The target was a BlaI/MecI/CopY family transcriptional regulator from Lachnospiraceae, possibly a single domain of it.

Target sequence: MNRKTLSPRQLQVMEILWEAKEGMTASAIVKSSPDLQINTVQASLRSLVAKKYVQVGDIVYSGTVLSRSYIPLVSREEYLEMSCRQLSRLSGPSLVFANFIQAEKNEALLDELEEMIQQRKKELKEGE

Starting minibinder sequence: QSLDEEFSFHIRAFSLLLRALNGDDDDDDDDEAEELRRLFQANPAAAESIIATAIISARLFMLRYRIAERRRSQ

The two are predicted to dock like this:
């Protein structure tokens, strides 16, 4: 899936939507963060809907006014996976891995990598 | 740290790296990406190391998440 990456403001809005347990109105999103303004949030939501990251959900009350709620279409995991694929395409995977291993000083991270590699190898053997 | 916080950390890191690498220069509010782009141009070897660390760390996290999710489904 080749959706465009998000601007910092759009991503901030997505993070708020991802933390919510249900759809949110633009007003509720503005209230979640002191550095957001309603015009910015509404513009970001229009763009996110156009990019298919967000859909319009139910009409709900915001105080006494009926308002659109918004729901994420793309999960955090889906967005991270897509972003990681894009970055990997720019960087060439073999060189990235070699440089990382050679430069990494955190033994706990290297141990974690080794454990994950062993687990993946087990999965490949069992999938036969 | 919660799984949501760990996802968000990696997502923010990748968003910044992709904006710096893709040359998105039309966003007036993107001083952080512009600064990182300058650093990467001045020191390509450091850029490769930073990118590699980000990719590997995120891949490990996602793999652990999927393994944990499958075990809970049993």
């Amino acid at each position: 899936m080749n959706r465009k990456t998000l601007s910092p403001r759009q991503l901030q809005v997505m993070e708020i939507l991802w933390e919510a347990k249900e759809g949110m109105t633009a007003s509720a999103i503005v209230k979640s963060s002191p550095d957001l303004q309603i015009n910015t949030v509404q513009a970001s939501l229009r763009s996110l809907v156009a990019k298919k990251y967000v859909q319009v959900g139910d009409i709900v009350y915001s105080g006494t006014v009926l308002s659109r709620s918004y729901i994420p279409l793309v999960s955090r995991e889906e967005y991270l996976e897509m972003s990681c694929r894009q970055l990997s395409r720019l960087s060439g995977p073999s060189l990235v891995f070699a440089n990382f291993i050679q430069a990494e000083k955190n033994e706990a991270l290297l141990d974690e990598l080794e454990e994950m590699i062993q687990q993946r190898k087990k999965e490949l053997k069992e999938g036969e | 740290q919660s799984l949501d916080e760990e996802f968000s950390f990696h997502i923010r890191a990748f968003s910044l790296l992709l904006r710096a690498l893709n040359g998105d220069d039309d966003d007036d509010d993107d001083d952080e990406a512009e600064e990182l782009r300058r650093l990467f141009q001045a020191n390509p070897a450091a850029a490769e190391s930073i990118i590699a660390t980000a990719i590997i760390s995120a891949r490990l996290f996602m793999l652990r998440y999927r393994i944990a999710e499958r075990r809970r489904s049993q």

All structures and effects described here were computed and may not reflect real binding.

## Variant 1

The starting binder, as the current lead, received F to W at position 7, L to F at 17 and F to I at 61. F7 had rested on target R76, E77 and L80, L17 on L87, and F61 on L80. These substitutions greatly weakened predicted binding. W7 and F17 kept the same partners, but I61 left L80. Added bulk or the shorter reach of isoleucine may have been responsible.

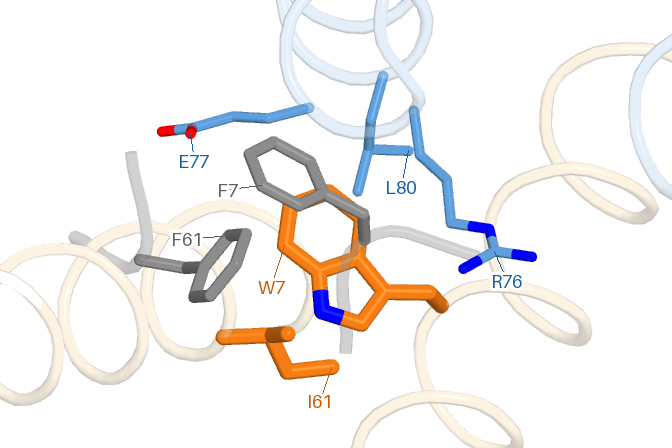
F to W at 7 and F to I at 61 beside target R76, E77 and L80, with old side chains gray, new ones orange and target residues blue. Only one of the repeated predictions is pictured each time, with dashes for its possible hydrogen bonds; the description keeps to bonds found in a majority of the models.

## Variant 2

Binder F7 became M, L18 became N and A52 became G. L18 had touched target T5, S83, Q86 and L87, and A52 had touched V96. Applied to the current lead, the set was predicted to be binding-neutral. M7 kept phenylalanine's partners, polar N18 retained only L87, and G52 merely grazed V96. The lost packing was apparently dispensable or offset.

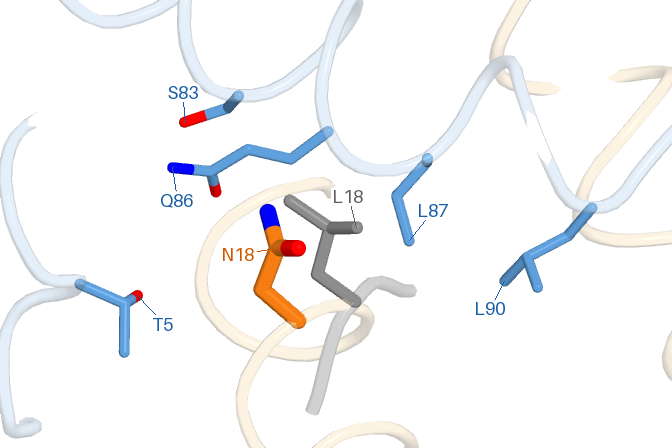
L to N at 18 with target T5, S83, Q86, L87 and L90.

## Variant 3

The substitutions were I to L at position 55 and M to L at 62, both in the binder's third helix. I55 had contacted target L87, while M62 lay against L80, E81 and C84. This binder was predicted to outbind the current lead, and replaced it. L55 reached C84 as well as L87, and L62 kept only L80. Leucine branches farther from the backbone than isoleucine, which perhaps suited this hydrophobic patch, though neither substitution was tested alone.

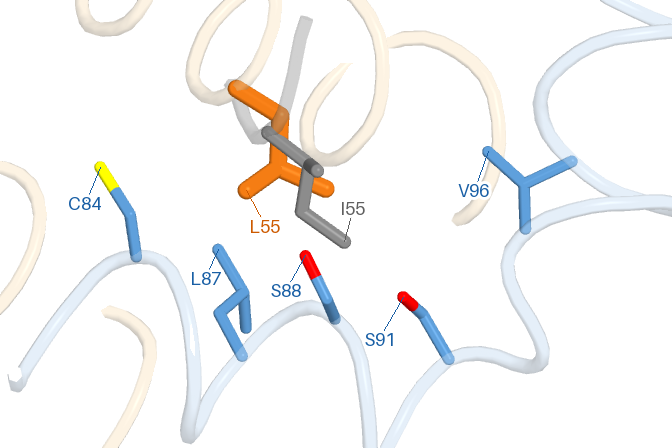
I to L at 55 with target C84, L87, S88, S91 and V96.

## Variant 4

This variant combined F to M at position 7, F to I at 14 and A to G at 52. F14, in the first helix, had covered target L80, S83, C84 and L87, and A52 now touched F100. The binder was expected to stick better than the current lead, and all three substitutions were carried forward. I14 preserved the ring's contacts, M7 released L80, and G52 had no stable partner. Hydrogen bonds appeared from binder S8 to target R76 and from binder S15 to target Y79. Slimmer side chains may have let the helix seat better.

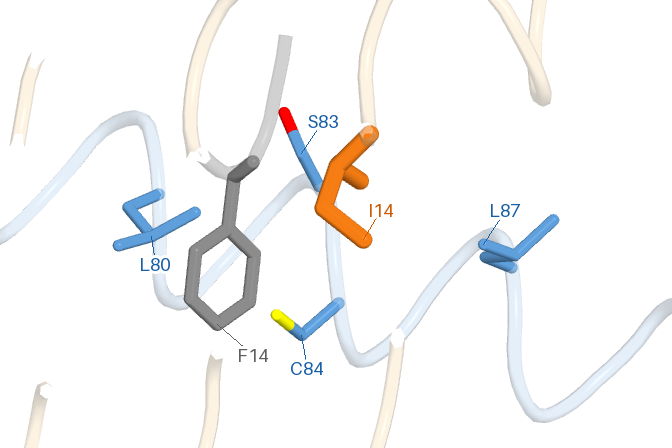
F to I at 14 with target L80, S83, C84 and L87.

## Variant 5

L to A at position 60 accompanied L to I at 63. Binder L60 had leaned on target F100, and L63 on E112 and L113. Predicted affinity held steady. A60 still reached F100 and I63 kept L113, suggesting that neither site needed a full leucine. Binder F61 also slipped off target L80 without evident cost.

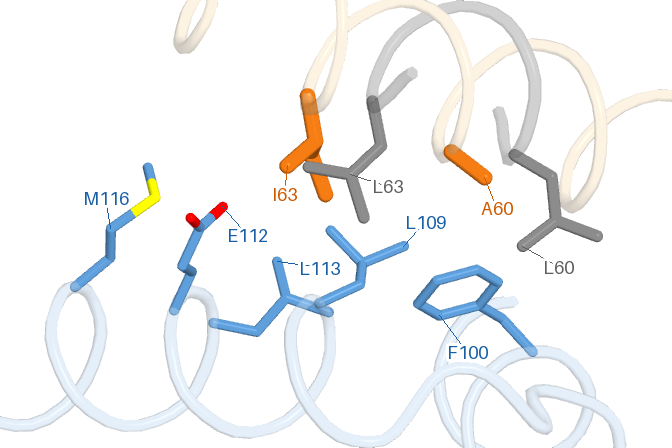
L to A at 60 and L to I at 63 with target F100, L109, E112, L113 and M116.

## Variant 6

The substitutions were D to E at position 4, I to V at 11 and E to R at 35. Binder D4 had formed a salt bridge with target R76, I11 had nestled among L11, W18, R76, Y79 and L80, and E35 had no lasting partner. Predicted binding was left essentially as it was. E4 maintained the bridge, V11 gave up only W18, and R35 stayed free. Conserving the charge at 4 and the branched hydrocarbon at 11 probably sufficed.

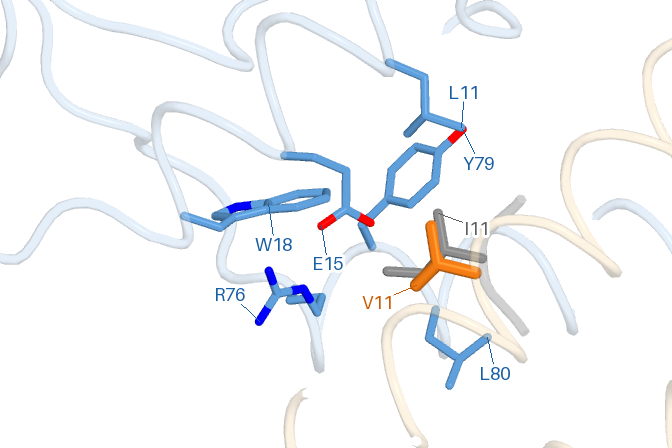
I to V at 11 with target L11, E15, W18, R76, Y79 and L80.

## Variant 7

D to Q at position 4 came with R to L at 12 and L to T at 63. Binder D4 had paired with target R76, R12 had brushed L11, and L63 had met E112 and L113. In the model, the combination neither favored nor disfavored binding. Q4 hydrogen-bonded to R76, L12 remained marginal, and T63 touched M116. A neutral polar partner seemed adequate for R76.

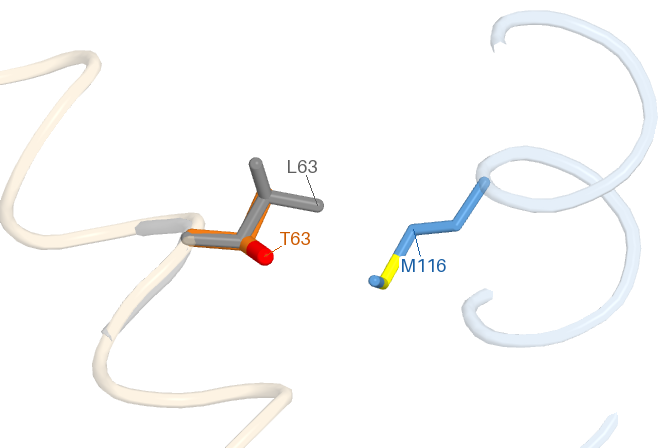
L to T at 63 near target M116, with the old binder laid onto the new pose.

## Variant 8

The binder received S to L at position 8, R to L at 12 and F to V at 61. S8 had hydrogen-bonded to target E15 and R76, R12 had skimmed L11, and F61 had touched L80. The variant was predicted to underperform the current lead. L8 pressed on E15 without a hydroxyl to bond with, L12 settled on L11, and V61 lost L80. Since L12 had been tolerated in variant 7, positions 8 and 61 were the likelier causes.

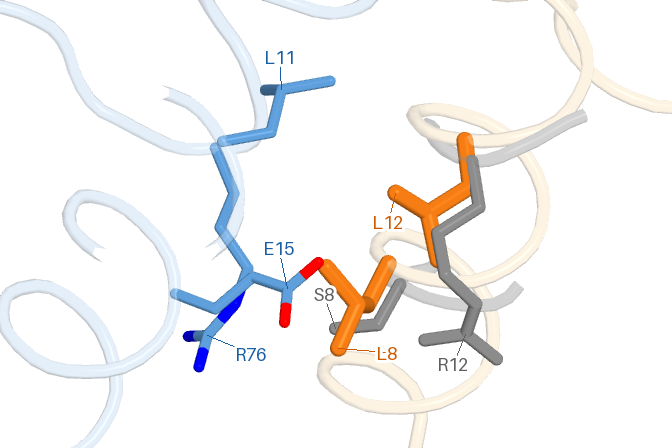
S to L at 8 and R to L at 12 with target L11, E15 and R76.

## Variant 9

I to V at position 14 was joined by L to V at 21 and G to A at 52. Binder I14 had spanned target L80, S83, C84 and L87, L21 had touched L90, and G52 was unengaged. The binder was expected to stick about as well as the current lead. V14 lost L87, but V21 picked it up and A52 found L95, so the packing may simply have been redistributed.

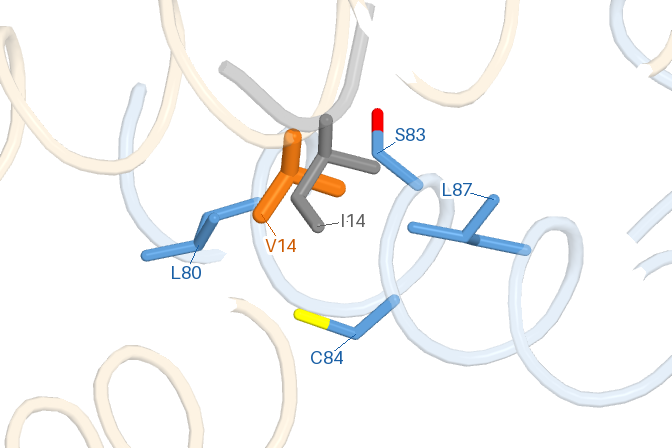
I to V at 14 with target L80, S83, C84 and L87.

## Variant 10

The substitutions were I to F at position 14, R to Q at 66 and I to F at 67. Binder I14 had occupied the patch around target C84, R66 had made salt bridges with E77 and E81, and I67 had grazed E112. Predicted affinity fell sharply. F14 kept the same neighbors, Q66 made hydrogen bonds in place of the bridges, and F67 found no partner. The binder's D4–R76, I11–L80 and S15–Y79 contacts with the target vanished, suggesting that the ring had displaced the first helix, although the other substitutions could have contributed.

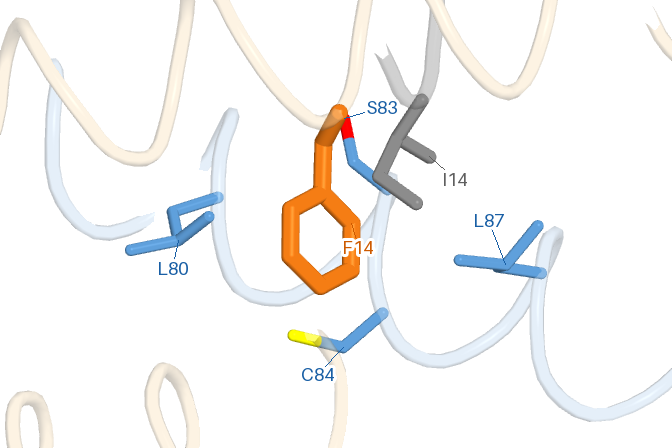
I to F at 14 with target L80, S83, C84 and L87.

## Variant 11

S to H at position 15 was paired with D to T at 30. Binder S15 had hydrogen-bonded to target Y79, and D30, in a loop, had touched P8. Computed binding remained about the same. H15 bonded to the backbone of target L6 and lay against P8 and L11, while T30 disengaged. Histidine's new contacts plausibly made up for those lost.

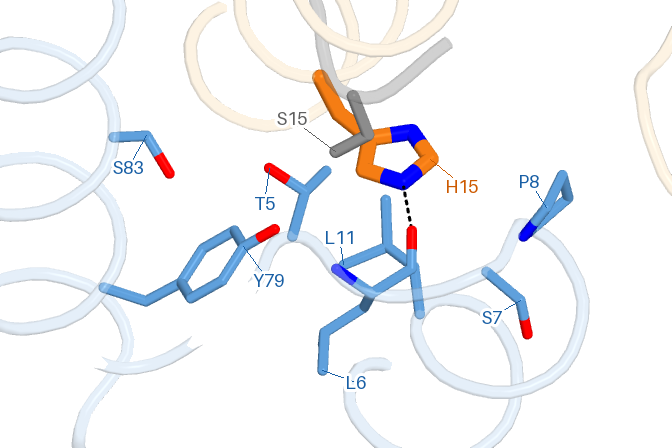
S to H at 15 with target T5, L6, S7, P8, L11, Y79 and S83.

## Variant 12

This variant carried L to D at position 63 and I to V at 67. Binder L63 had rested on target E112 and L113, and I67 had only just reached E112. Applied to the current lead, the pair was binding-neutral in the prediction. Neither new residue held a contact, implying that this edge of the interface contributed little.

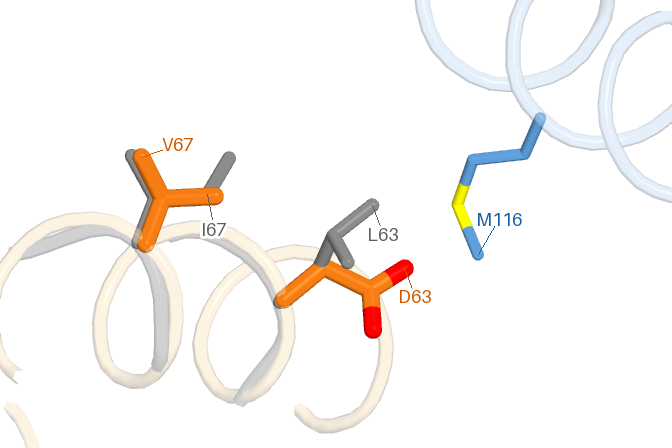
L to D at 63 and I to V at 67 near target M116, with the old binder laid onto the new pose.

## Variant 13

The substitutions were R to Q at position 19, D to E at 27 and L to W at 55. Binder R19 had touched target P8, D27 had met S7 and P8, and L55 had covered C84, L87 and S88. The variant was predicted to match the current lead. Q19 kept P8, E27 detached, and W55 preserved leucine's contacts while hydrogen-bonding to the C84 backbone. Binder I14 lost target L80 and C84, perhaps cancelling any benefit.

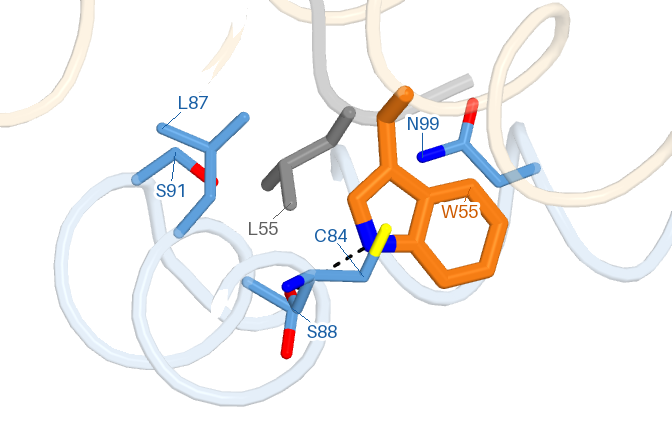
L to W at 55 with target C84, L87, S88, S91 and N99.

## Variant 14

I to R at position 11 came with S to Y at 15 and R to N at 70. Binder I11 had filled the pocket beside target W18, S15 had bonded to Y79, and R70 had paired with E115. The binder was expected to stick far worse than the current lead. R11 formed a salt bridge with target E15 but abandoned R76 and L80, and binder S8 lost its hydrogen bonds. Y15 bonded to the target L6 backbone, and N70 disengaged. A long, charged side chain probably suited the largely hydrophobic pocket poorly.

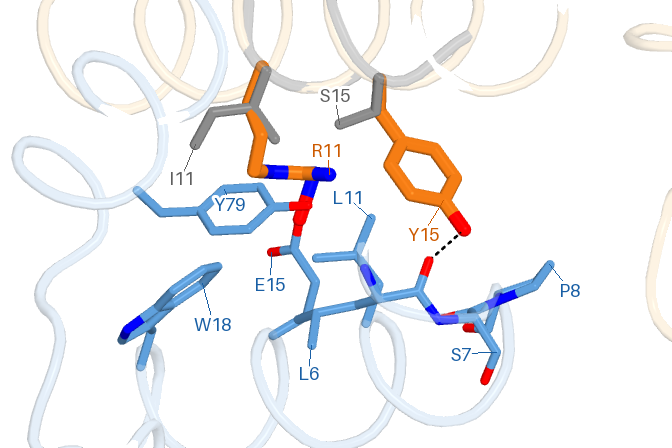
I to R at 11 and S to Y at 15 with target L6, S7, P8, L11, E15, W18 and Y79, the old binder laid onto the new pose.

## Variant 15

The binder received I to T at position 11, D to E at 27 and I to Y at 51. I11 had sat in its pocket, D27 against target S7 and P8, and I51 against L87. Predicted affinity went down. T11 kept only Y79, E27 detached, and Y51 moved to S91. Threonine resembles the tolerated valine in shape, so its polarity was a plausible cause, as was the loss of L87 packing at 51.

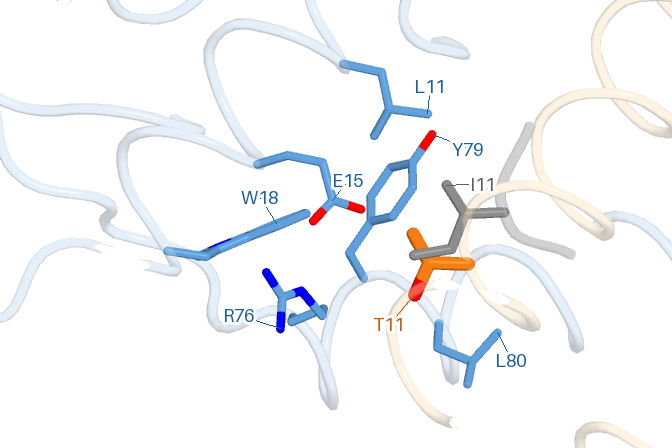
I to T at 11 with target L11, E15, W18, R76, Y79 and L80.

## Variant 16

Three positions reverted: M to F at 7, I to F at 14 and L to I at 55. Binder M7 had touched target R76 and E77, I14 the patch around C84, and L55 C84, L87 and S88. The reversions weakened predicted binding. F7 regained L80, F14 kept its neighbors, and I55 held only L87. As in variant 10, the binder's I11–L80 and S15–Y79 contacts disappeared, again hinting that phenylalanine at 14 hindered seating.

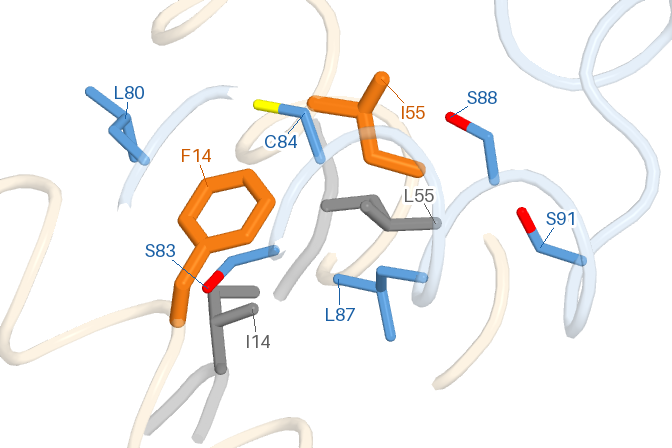
I to F at 14 and L to I at 55 with target L80, S83, C84, L87, S88 and S91.

## Variant 17

The substitutions were L to A at position 63 and R to A at 66. Binder L63 had contacted target E112 and L113, and R66 had bridged E77 and E81. The pair was computed to be binding-neutral. A63 touched M116, and A66 had no partner. The salt bridges thus seemed dispensable, making their loss an unlikely explanation for variant 10.

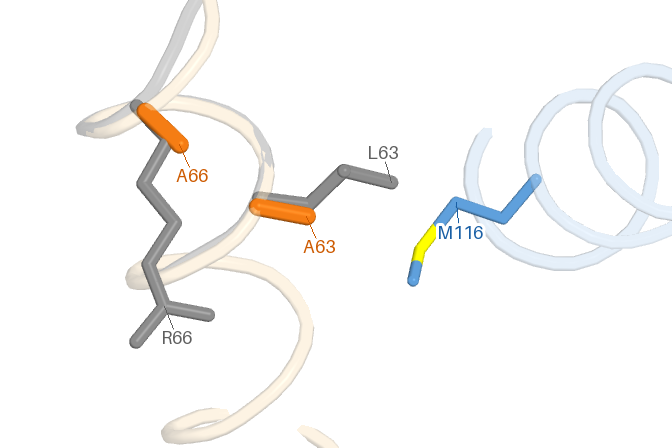
L to A at 63 and R to A at 66 near target M116, with the old binder laid onto the new pose.

## Variant 18

I to Y at position 11 accompanied R to Y at 12. Binder I11 had lain among target L11, W18, R76, Y79 and L80, while R12 had scarcely met L11. This binder was predicted to underperform the current lead. Y11 kept those neighbors and added hydrogen bonds to E15 and R76, and Y12 lay on L11 and E15. Yet the binder's S8–R76 and I14–L80 contacts were lost, so the rings may have crowded better-fitting interactions.

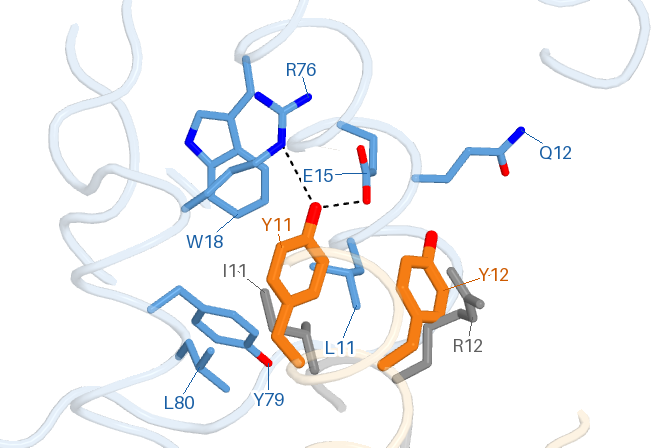
I to Y at 11 and R to Y at 12 with target L11, Q12, E15, W18, R76, Y79 and L80.

## What the predictions favored

Variant 4 was the best design, with a confidently modelled interface and far better predicted binding than the start. It carried M7, I14, G52, L55 and L62.

Final sequence: QSLDEEMSFHIRAISLLLRALNGDDDDDDDDEAEELRRLFQANPAAAESIIGTALISARLFLLRYRIAERRRSQ

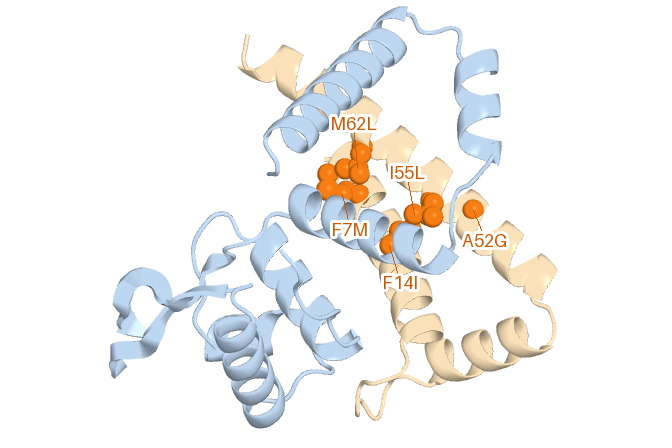
The final complex, with the target pale blue, the binder pale orange and side chains that differ from the start as orange spheres.

The predictions favored compact, branched hydrophobic residues on the binder's first helix: isoleucine or valine at 11, in the pocket lined by target L11, Y79 and L80, and at 14, against L80, S83 and C84. They also favored methionine at 7, and leucine at 55 and 62, with 55 covering target C84 and L87, where tryptophan was tolerated too. Serine at 8, bonding to target E15 and R76, and phenylalanine at 61 seemed worth keeping. Positions 60, 63 and 66 accepted alanine.

Because substitutions always came in groups, these assignments remained inferences. The choices to avoid were those accompanying weaker predicted binding: charged, polar or aromatic residues at 11, a return to aromatic rings at 7 and 14, leucine at 8, and smaller branched residues at 61.